The target is a cupin domain-containing protein from Roseibium.

Target sequence: MVCNHIRLLAAVAVLSIPGLPALTSPSFAADVSISPVAKPKSPAAPVVAKPKPVASEEKAADAPAETPYKKVVDVFTGDSTIAGEKVVFPAKDPGIKSLIVTMEPGEKTAWHQHGTPLYAYILEGDLTVTYEGIGERHYKPGDGFLEAMHVTHQGHNTGTTPVRILAVFLTGDGHKPTIPEKAPSGSQ

Starting minibinder sequence: LKPLSEEEQDEFRFFMFTLDKWDIFGYSWEEQAEFYADMSEDEQKIFAKYAANPEEYDLRFLLSQ

The predicted pose of the binder on its target:
């Protein structure tokens, strides 16, 4: 009962708000069938047609001289989040949910945590992430990292072009991949 | 339209981000109810505030990107 009221009110809210992620659809929360499937999802031809891996080439220039494959760039190796948390892969019902997140210049996420491991790779743009109790980190195209899980953080496109992030959640154990949090007091 | 302070803009981001995650991760009505129940009392109040009359607010800060 309460859930239906909240969803109904939220659906009305989303429908009345221009500039939300539902810009491609007049219905939002109440109309799941008009999902963003037609939009950012398929990395089909457009991603392949982007031959400008400039950040990848710069990383390749820094690769160890002994690698036998000049076409291979080390992106990430590790088992800890950027906050130093040891990552434990899910054991029960393991899976992957992969997303491409687009952030326009000046856009901010909510403050949040992750209940499951998140591998993130910056496809485009300049991303700033603020971590409660740690500070800011800056990410650029070609950066791959394990995002903080139990440290509350907020993403911000501090650049002048869109940010695009490949987000790879390692799902399972019944944990919520993303857990929105209210803003920390005085975080503005 | 009612303007939103910087603090209220963060509250509105919390509200929208929650709805977006419910949609992206395909939560059923029961799962949404559990998600809401797991929020803190303050978070529940924020969510309910903006769910009630979201069209009353000036949301142009979302377009500043």

Every structure and every effect on binding described here is computed rather than measured, and reflects how a structure prediction model judges the interface.

## Candidate 1: Gln32Arg

Gln32, in the binder's second helix, only grazes target Arg7. With arginine in its place, the candidate is predicted to bind worse than the starting design, which remains the parent sequence. The binder adopts a different pose, and Arg32 finds no lasting partner. Repulsion between two positive side chains is a plausible cause.

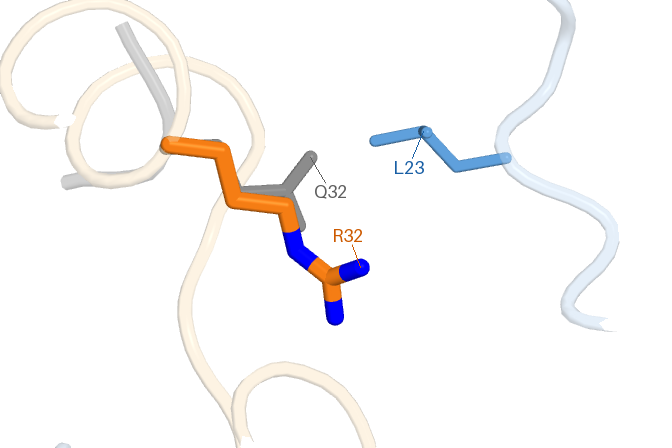
Gln32Arg near target Leu23, with the old binder laid onto the new pose; in the close-ups, old side chains are gray, new ones orange and target residues blue. Here and below, any dashes link polar atoms that lie close in one sampled model; the description keeps to bonds found in a majority of the models.

## Candidate 2: Asp20Tyr

Binder Asp20, in helix 1, has no consistent contact with the target. When it becomes tyrosine, predicted affinity is much lower. The binder can no longer be placed reliably on the target, so there are no contacts to explain the loss.

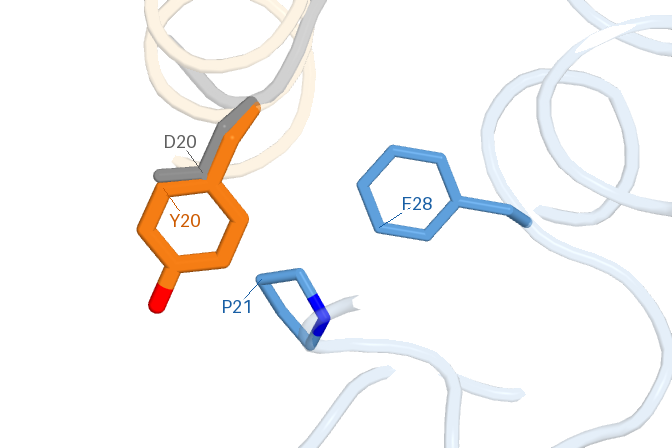
Asp20Tyr laid onto the earlier design's pose, with target Pro21 and Phe28.

## Candidate 3: Glu7Gly + Phe25Glu

Both mutations fall in helix 1. Binder Glu7 brushes target Gln188, while binder Phe25 rests against target Lys97, Phe169 and Pro177. The pair is predicted to bind far worse.

The pose changes, and neither new residue keeps hold of the target. A charged glutamate probably suits this largely nonpolar contact poorly, but glycine can also destabilize a helix, and the two effects cannot be separated here.

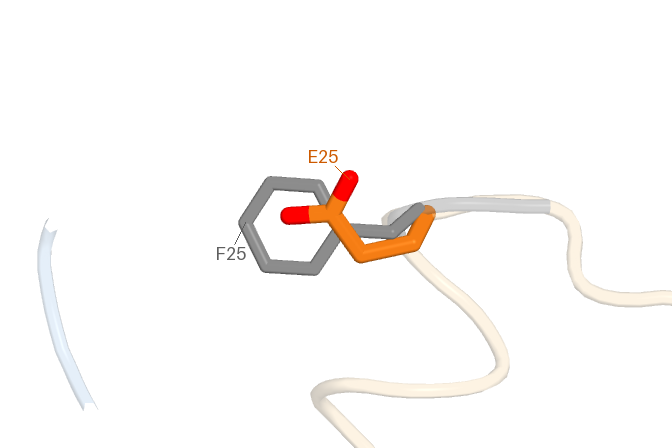
Phe25Glu, with the old binder laid onto the new pose and no target residue near enough to draw.

## Candidate 4: Asp20Gln

The binder's unengaged Asp20 now becomes glutamine, which is neutral and one carbon longer. Predicted affinity falls sharply. Gln20 also lacks a steady partner, and the pose shifts so that binder Phe35 leaves target Pro180. The cost may therefore be indirect, arising from how the whole binder sits.

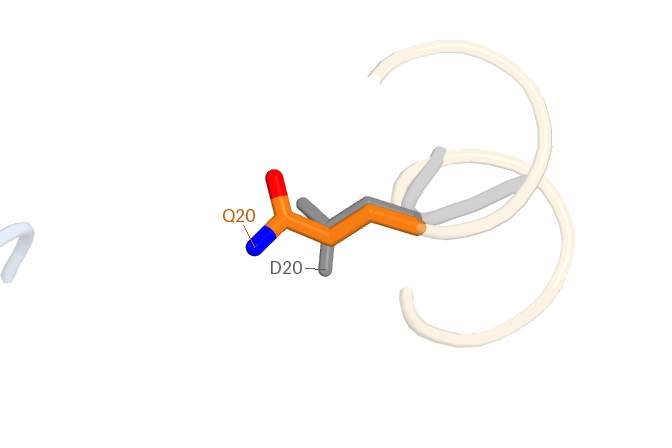
Asp20Gln, with the old binder overlaid on the new pose and no target residue within drawing range.

## Candidate 5: Glu7Tyr

Tyrosine replaces binder Glu7, whose only contact is a light touch on target Gln188. This candidate is predicted to bind worse. It takes up another pose, with Tyr7 making no sustained contact. So faint an original interaction does little to explain the result.

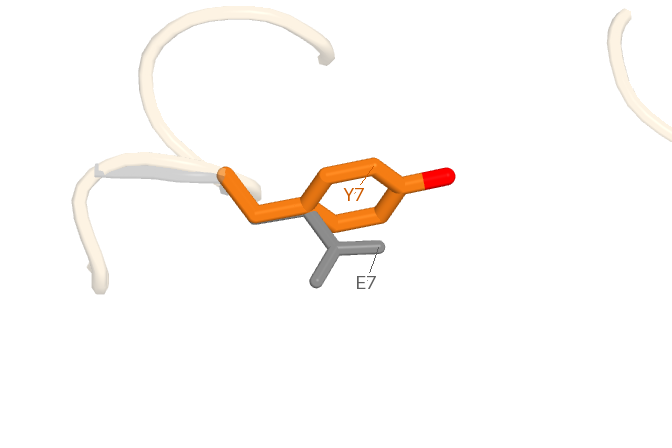
Glu7Tyr, with the old binder laid onto the new pose and no target residue close enough to show.

## Candidate 6: Asp20Gln + Lys21Gln

Two neighbors in helix 1 become glutamine: Asp20, which has no regular partner, and Lys21, which lies against target Thr178. Predicted affinity is higher, and this candidate becomes the parent sequence.

Binder Gln21 keeps the packing against target Thr178 and adds a hydrogen bond to it, while binder Gln20 just reaches target Val32. In the shifted pose, binder Phe14 and Ile46 both meet target Lys182. Since Asp20Gln alone is unfavorable, Lys21Gln makes the difference in this background, probably because its amide pairs well with the threonine.

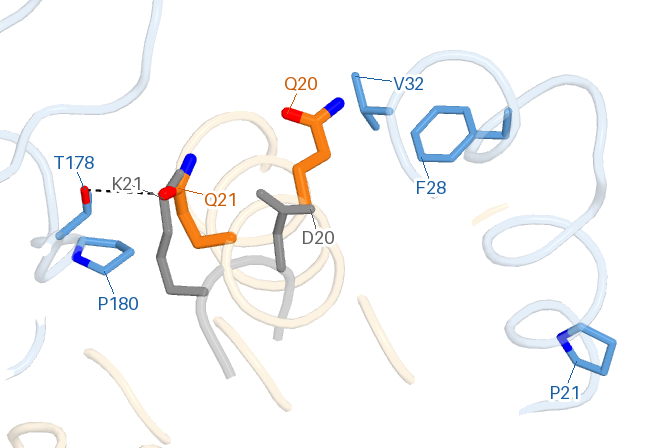
Asp20Gln + Lys21Gln, with target Pro21, Phe28, Val32, Thr178 and Pro180.

## Candidate 7: Arg13Tyr + Glu34Gln

Binder Arg13, in helix 1, lies along target Lys108, Thr109 and Ala110, and binder Glu34, in helix 2, skims target Lys176. Changing both gives a much lower predicted affinity.

Tyr13 makes only glancing contact with target Lys108 and Ala110. The pose shifts, and the salt bridge from binder Asp38 to target Lys176 is lost. A rigid ring may follow this surface less well than a flexible arginine, though removing a negative charge near that lysine could also contribute.

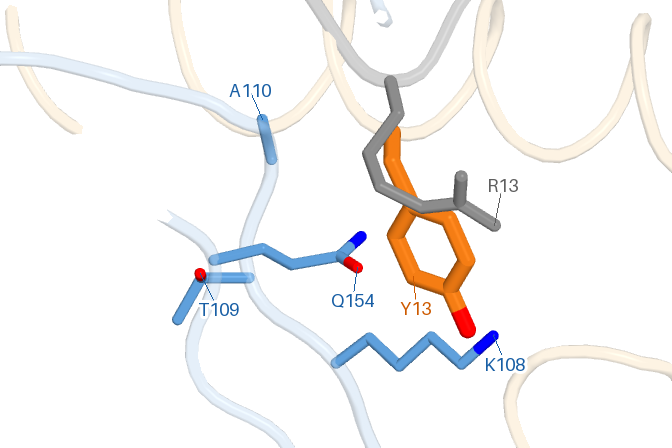
Arg13Tyr, with target Lys108, Thr109, Ala110 and Gln154.

## Candidate 8: Asp10Asn + Gln21Met

In the binder's first helix, Asp10 sits against target Ala183 and Gln21 hydrogen-bonds to target Thr178. With asparagine and methionine at these positions, the binder is predicted to bind much worse. No dependable pose emerges. Methionine cannot reproduce the amide's hydrogen bonding, which offers one explanation, but the charge lost at position 10 may matter too.

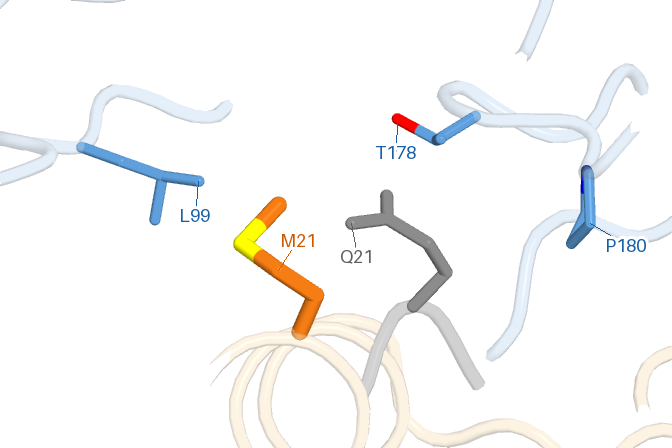
Gln21Met, with target Leu99, Thr178 and Pro180.

## Candidate 9: Phe17Tyr + Phe35Glu

Binder Phe17, in helix 1, nestles among target Thr109, Ala110, His112, Thr178 and Pro180. Binder Phe35, in helix 2, leans on target Lys176 and Pro180. Mutating both leaves predicted affinity essentially unchanged, and the parent sequence is retained.

Tyr17 keeps all the old ring's partners. Glu35 gives up target Pro180 but stays against target Lys176 and forms a salt bridge with it. As the pose shifts, binder Glu55 replaces binder Trp29 against target Arg7. The conserved ring seems to preserve the fit, and the charge pair may offset the lost packing.

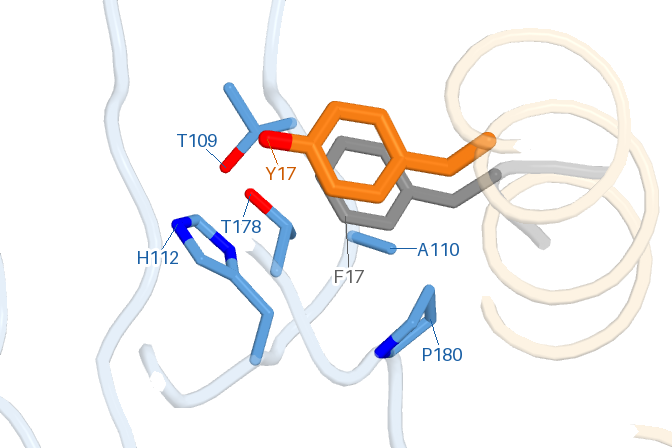
Phe17Tyr, with target Thr109, Ala110, His112, Thr178 and Pro180.

## Candidate 10: Asp42Leu

Binder Asp42, in helix 3, rests on target Lys182. Leucine is similar in shape but nonpolar, and it lowers predicted affinity greatly.

Leu42 still touches the lysine, but the pose moves: binder Phe14 and Ile46 lose target Lys182, and binder Asp38 loses its salt bridge to target Lys176. A negative charge beside this lysine-bearing stretch probably helps position the binder in a way that packing alone cannot.

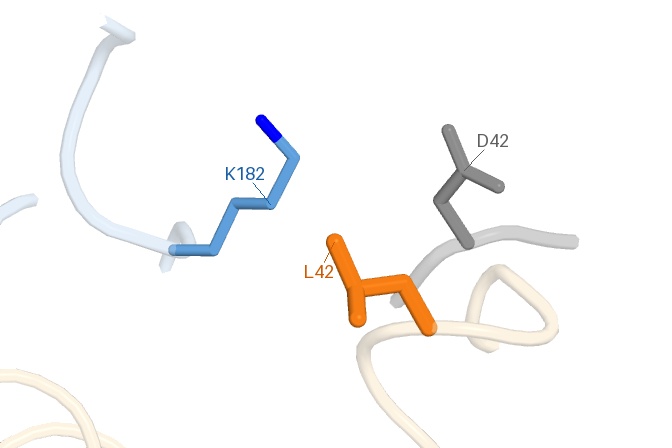
Asp42Leu, with target Lys182.

## Candidate 11: Trp29Pro

Proline replaces binder Trp29, a helix 2 residue that contacts target Arg7 and Ala10. The candidate is predicted to bind better and is carried forward as the parent sequence.

The binder settles into a different pose, where Pro29 fits against target Ala13 and makes a backbone hydrogen bond to target Ser16. Removing the bulky indole may let the target's N-terminal segment lie differently along the binder. Proline is also generally well tolerated near the start of a helix.

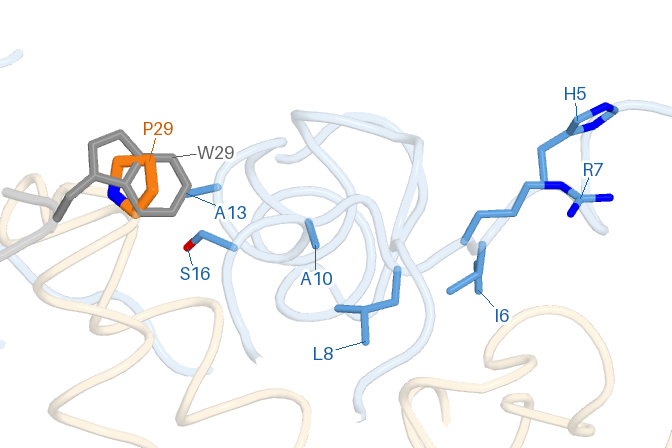
Trp29Pro, with target His5, Ile6, Arg7, Leu8, Ala10, Ala13 and Ser16.

## Candidate 12: Tyr36Arg + Glu43Asp

Binder Tyr36, in helix 2, covers target Ile17 and Leu20. Binder Glu43, in helix 3, touches target Lys182 and hydrogen-bonds to its backbone, while also lying against the like-charged target Glu181. Predicted affinity for the double mutant is far lower.

In a changed pose, Asp43 forms a salt bridge with target Lys182, but the backbone bond is gone and Arg36 has no stable contact. Arginine is probably a poor match for two aliphatic side chains, and aspartate may be too short to reach the backbone.

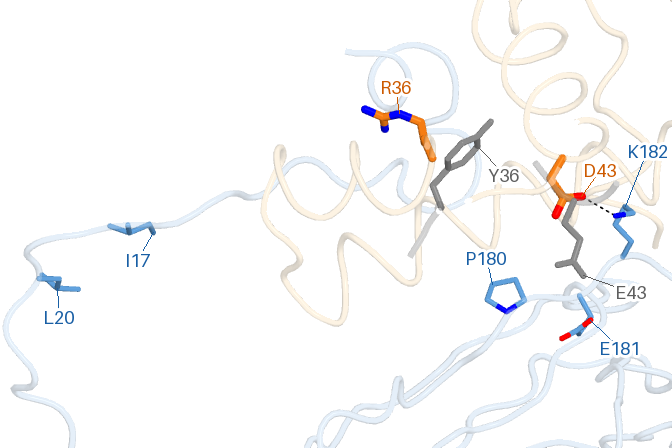
Tyr36Arg + Glu43Asp, with target Ile17, Leu20, Pro180, Glu181 and Lys182.

## Candidate 13: Phe17Ser + Thr18Trp

This pair moves aromatic bulk one step along helix 1. Binder Phe17 fills the site around target His112, Thr178 and Pro180, whereas binder Thr18 hardly reaches that proline. The candidate is predicted to bind far worse.

Ser17 retains only target Pro180, and Trp18 lies on target Ile179 and Pro180. The shifted pose brings binder Phe47 to target Ile17 but takes binder Phe12 and Phe15 off target Phe28. A ring next door apparently cannot make up for the vacated site.

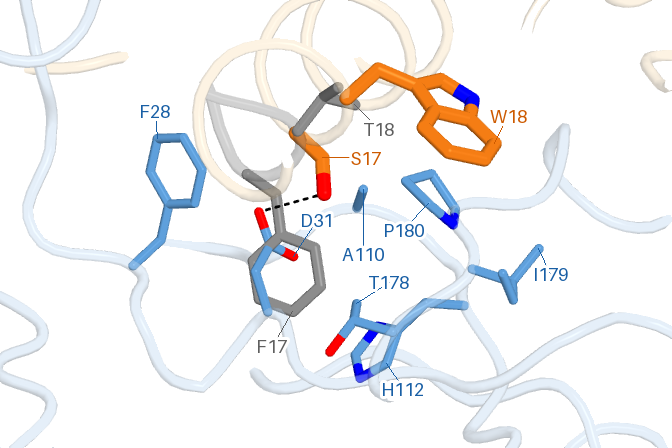
Phe17Ser + Thr18Trp, with target residues including Ala110, His112, Thr178, Ile179 and Pro180.

## Candidate 14: Arg13Lys + Asp38Ala

Binder Arg13 contacts target Ala110 and Lys108, despite sharing the lysine's charge. Binder Asp38, in helix 2, forms the salt bridge with target Lys176. With both replaced, predicted affinity drops steeply.

Lys13 merely grazes target Ala110, as Ala38 does target Lys176. The pose shifts, separating binder Phe12 and Phe15 from target Phe28, and binder Phe17 from target Thr109. The missing salt bridge is a likely contributor, and lysine may also lack the packing surface that arginine offers.

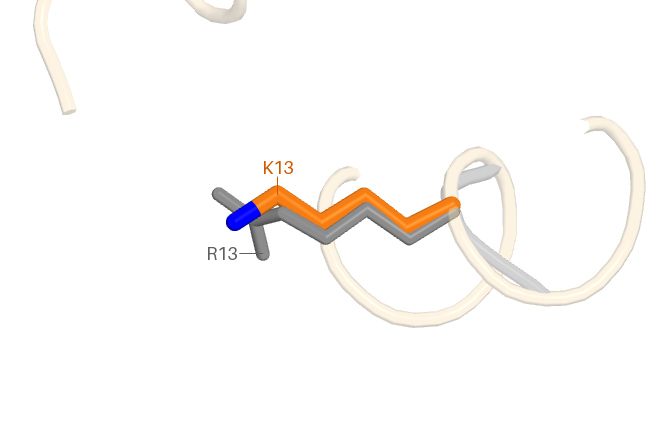
Arg13Lys, with the old binder overlaid on the new pose and no target residue near enough to draw.

## Candidate 15: Phe14Gln + Pro29Gly

Binder Phe14, in helix 1, presses against target Pro180 and Glu181, while binder Pro29 engages target Ala13 and Ser16. Glutamine and glycine here give a candidate predicted to bind much worse.

Gln14 holds only target Pro180, and Gly29 has just a faint contact with target Ser16. As the pose shifts, binder Phe15, Phe17 and Asp42 lose target Phe28, Thr109 and Lys182, respectively. Both mutations remove nonpolar surface, and glycine adds flexibility, so either could loosen the fit.

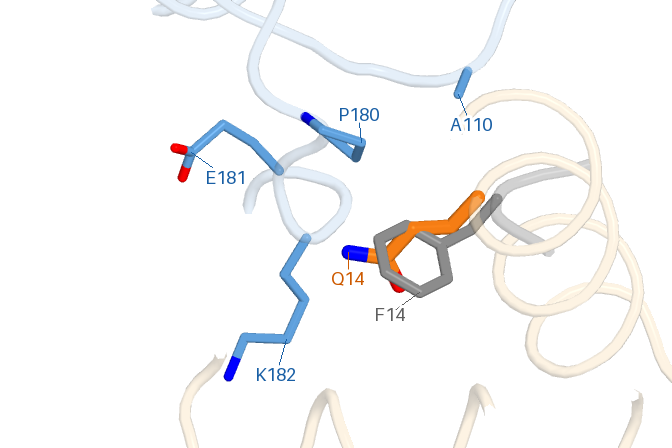
Phe14Gln, with target Ala110, Pro180, Glu181 and Lys182.

## Candidate 16: Pro54Ala + Asp58Tyr

In the binder's fourth helix, Pro54 touches target Phe28, and Asp58 has no persistent partner. Together the mutations raise predicted affinity, and both enter the parent sequence.

Ala54 stays against target Phe28, and Tyr58 joins it from one turn along the helix. Binder Glu55 gains contact with target Ser25, while binder Gln20 now packs against target Val32 and hydrogen-bonds to its backbone. The added aromatic contact is a plausible source of the gain, although alanine may also help by relaxing the helix.

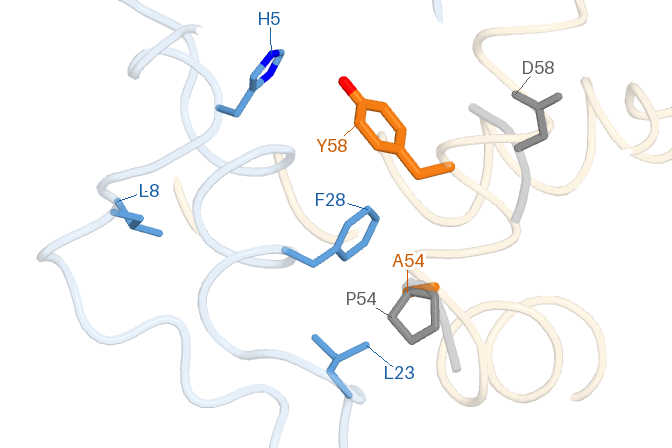
Pro54Ala + Asp58Tyr, with target His5, Leu8, Leu23 and Phe28.

## Candidate 17: Arg13Ser + Gln32Tyr

Binder Arg13 lies against target Lys108 and Ala110. In this parent sequence, binder Gln32 contacts target Val14 and hydrogen-bonds to its backbone. Replacing both makes predicted affinity much lower.

Ser13 scarcely reaches target Ala110, and Tyr32 moves to target Val12 and Ile17 without the hydrogen bond. The shifted pose adds packing elsewhere, including binder Leu19 on target Leu9, but binder Phe12 and Phe15 leave target Phe28, and the latter also leaves target Leu23. The new contacts seem unable to replace those lost.

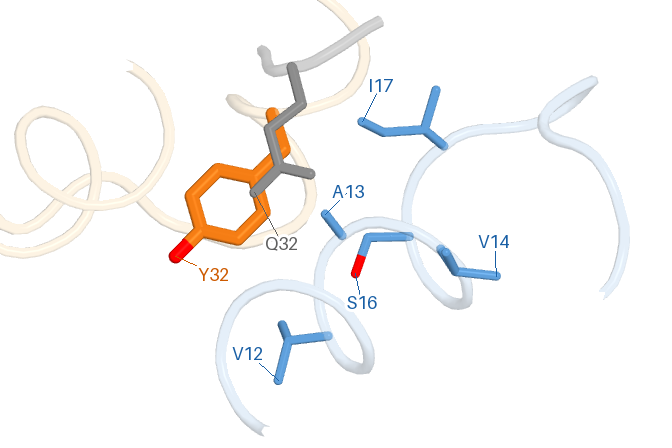
Gln32Tyr, with target Val12, Ala13, Val14, Ser16 and Ile17.

## Candidate 18: Phe17Ile + Gln32Leu

Aliphatic side chains replace binder Phe17, in its site beside target His112 and Pro180, and binder Gln32, which bonds to the backbone of target Val14. The result is predicted to bind far worse, and its pose is too uncertain to interpret. Isoleucine lacks the broad ring and leucine lacks the amide, so hydrophobicity alone is probably insufficient at one or both positions.

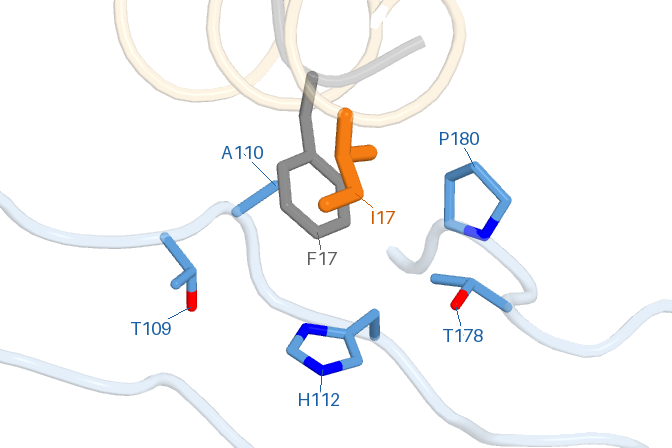
Phe17Ile, with target Thr109, Ala110, His112, Thr178 and Pro180.

## What the predictions favor

The best design is candidate 16, which carries Asp20Gln + Lys21Gln + Trp29Pro + Pro54Ala + Asp58Tyr. It is predicted to bind far better than the starting design, and its interface is modelled with confidence.

Final sequence: LKPLSEEEQDEFRFFMFTLQQWDIFGYSPEEQAEFYADMSEDEQKIFAKYAANAEEYYLRFLLSQ

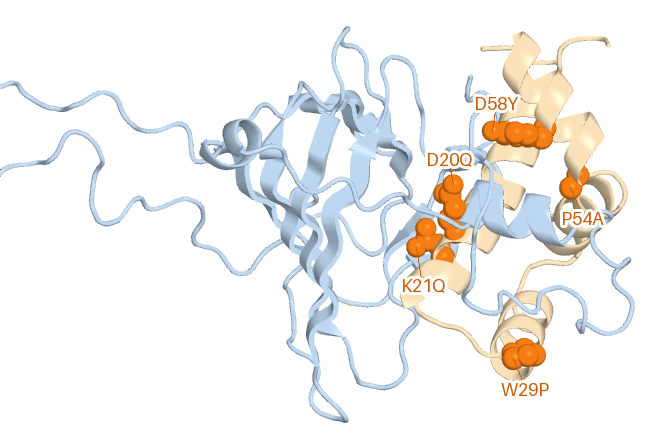
The whole final complex, with the target pale blue, the binder pale orange and side chains that differ from the start as orange spheres.

The predictions favor aromatic side chains on two target patches. Around target Pro180, binder Phe14 and Phe17 supply the rings, with tyrosine apparently tolerated at 17. Around target Phe28, binder Phe12, Phe15 and Tyr58 do so, supported by Leu19 and Ala54. Binder Phe25 and Tyr36 extend the nonpolar packing to target Phe169 and Ile17, respectively, and a compact proline is preferred over tryptophan at binder position 29.

The favored polar contacts are specific. Glutamines at binder positions 20, 21 and 32 hydrogen-bond to target Val32, Thr178 and Val14, though Gln20 is favorable only in the company of Gln21. Acidic residues at binder positions 38, 42 and 43 engage target Lys176 and Lys182. Binder Arg13 appears worth keeping despite nearby target Lys108, although every replacement comes with a second mutation.

The predictions argue against a nonpolar residue at binder position 42. With less certainty, because the mutations come in pairs, they also disfavor removing the rings at 14 and 17, placing charges at 25 and 36, and trading the hydrogen-bonding amides for hydrophobic bulk.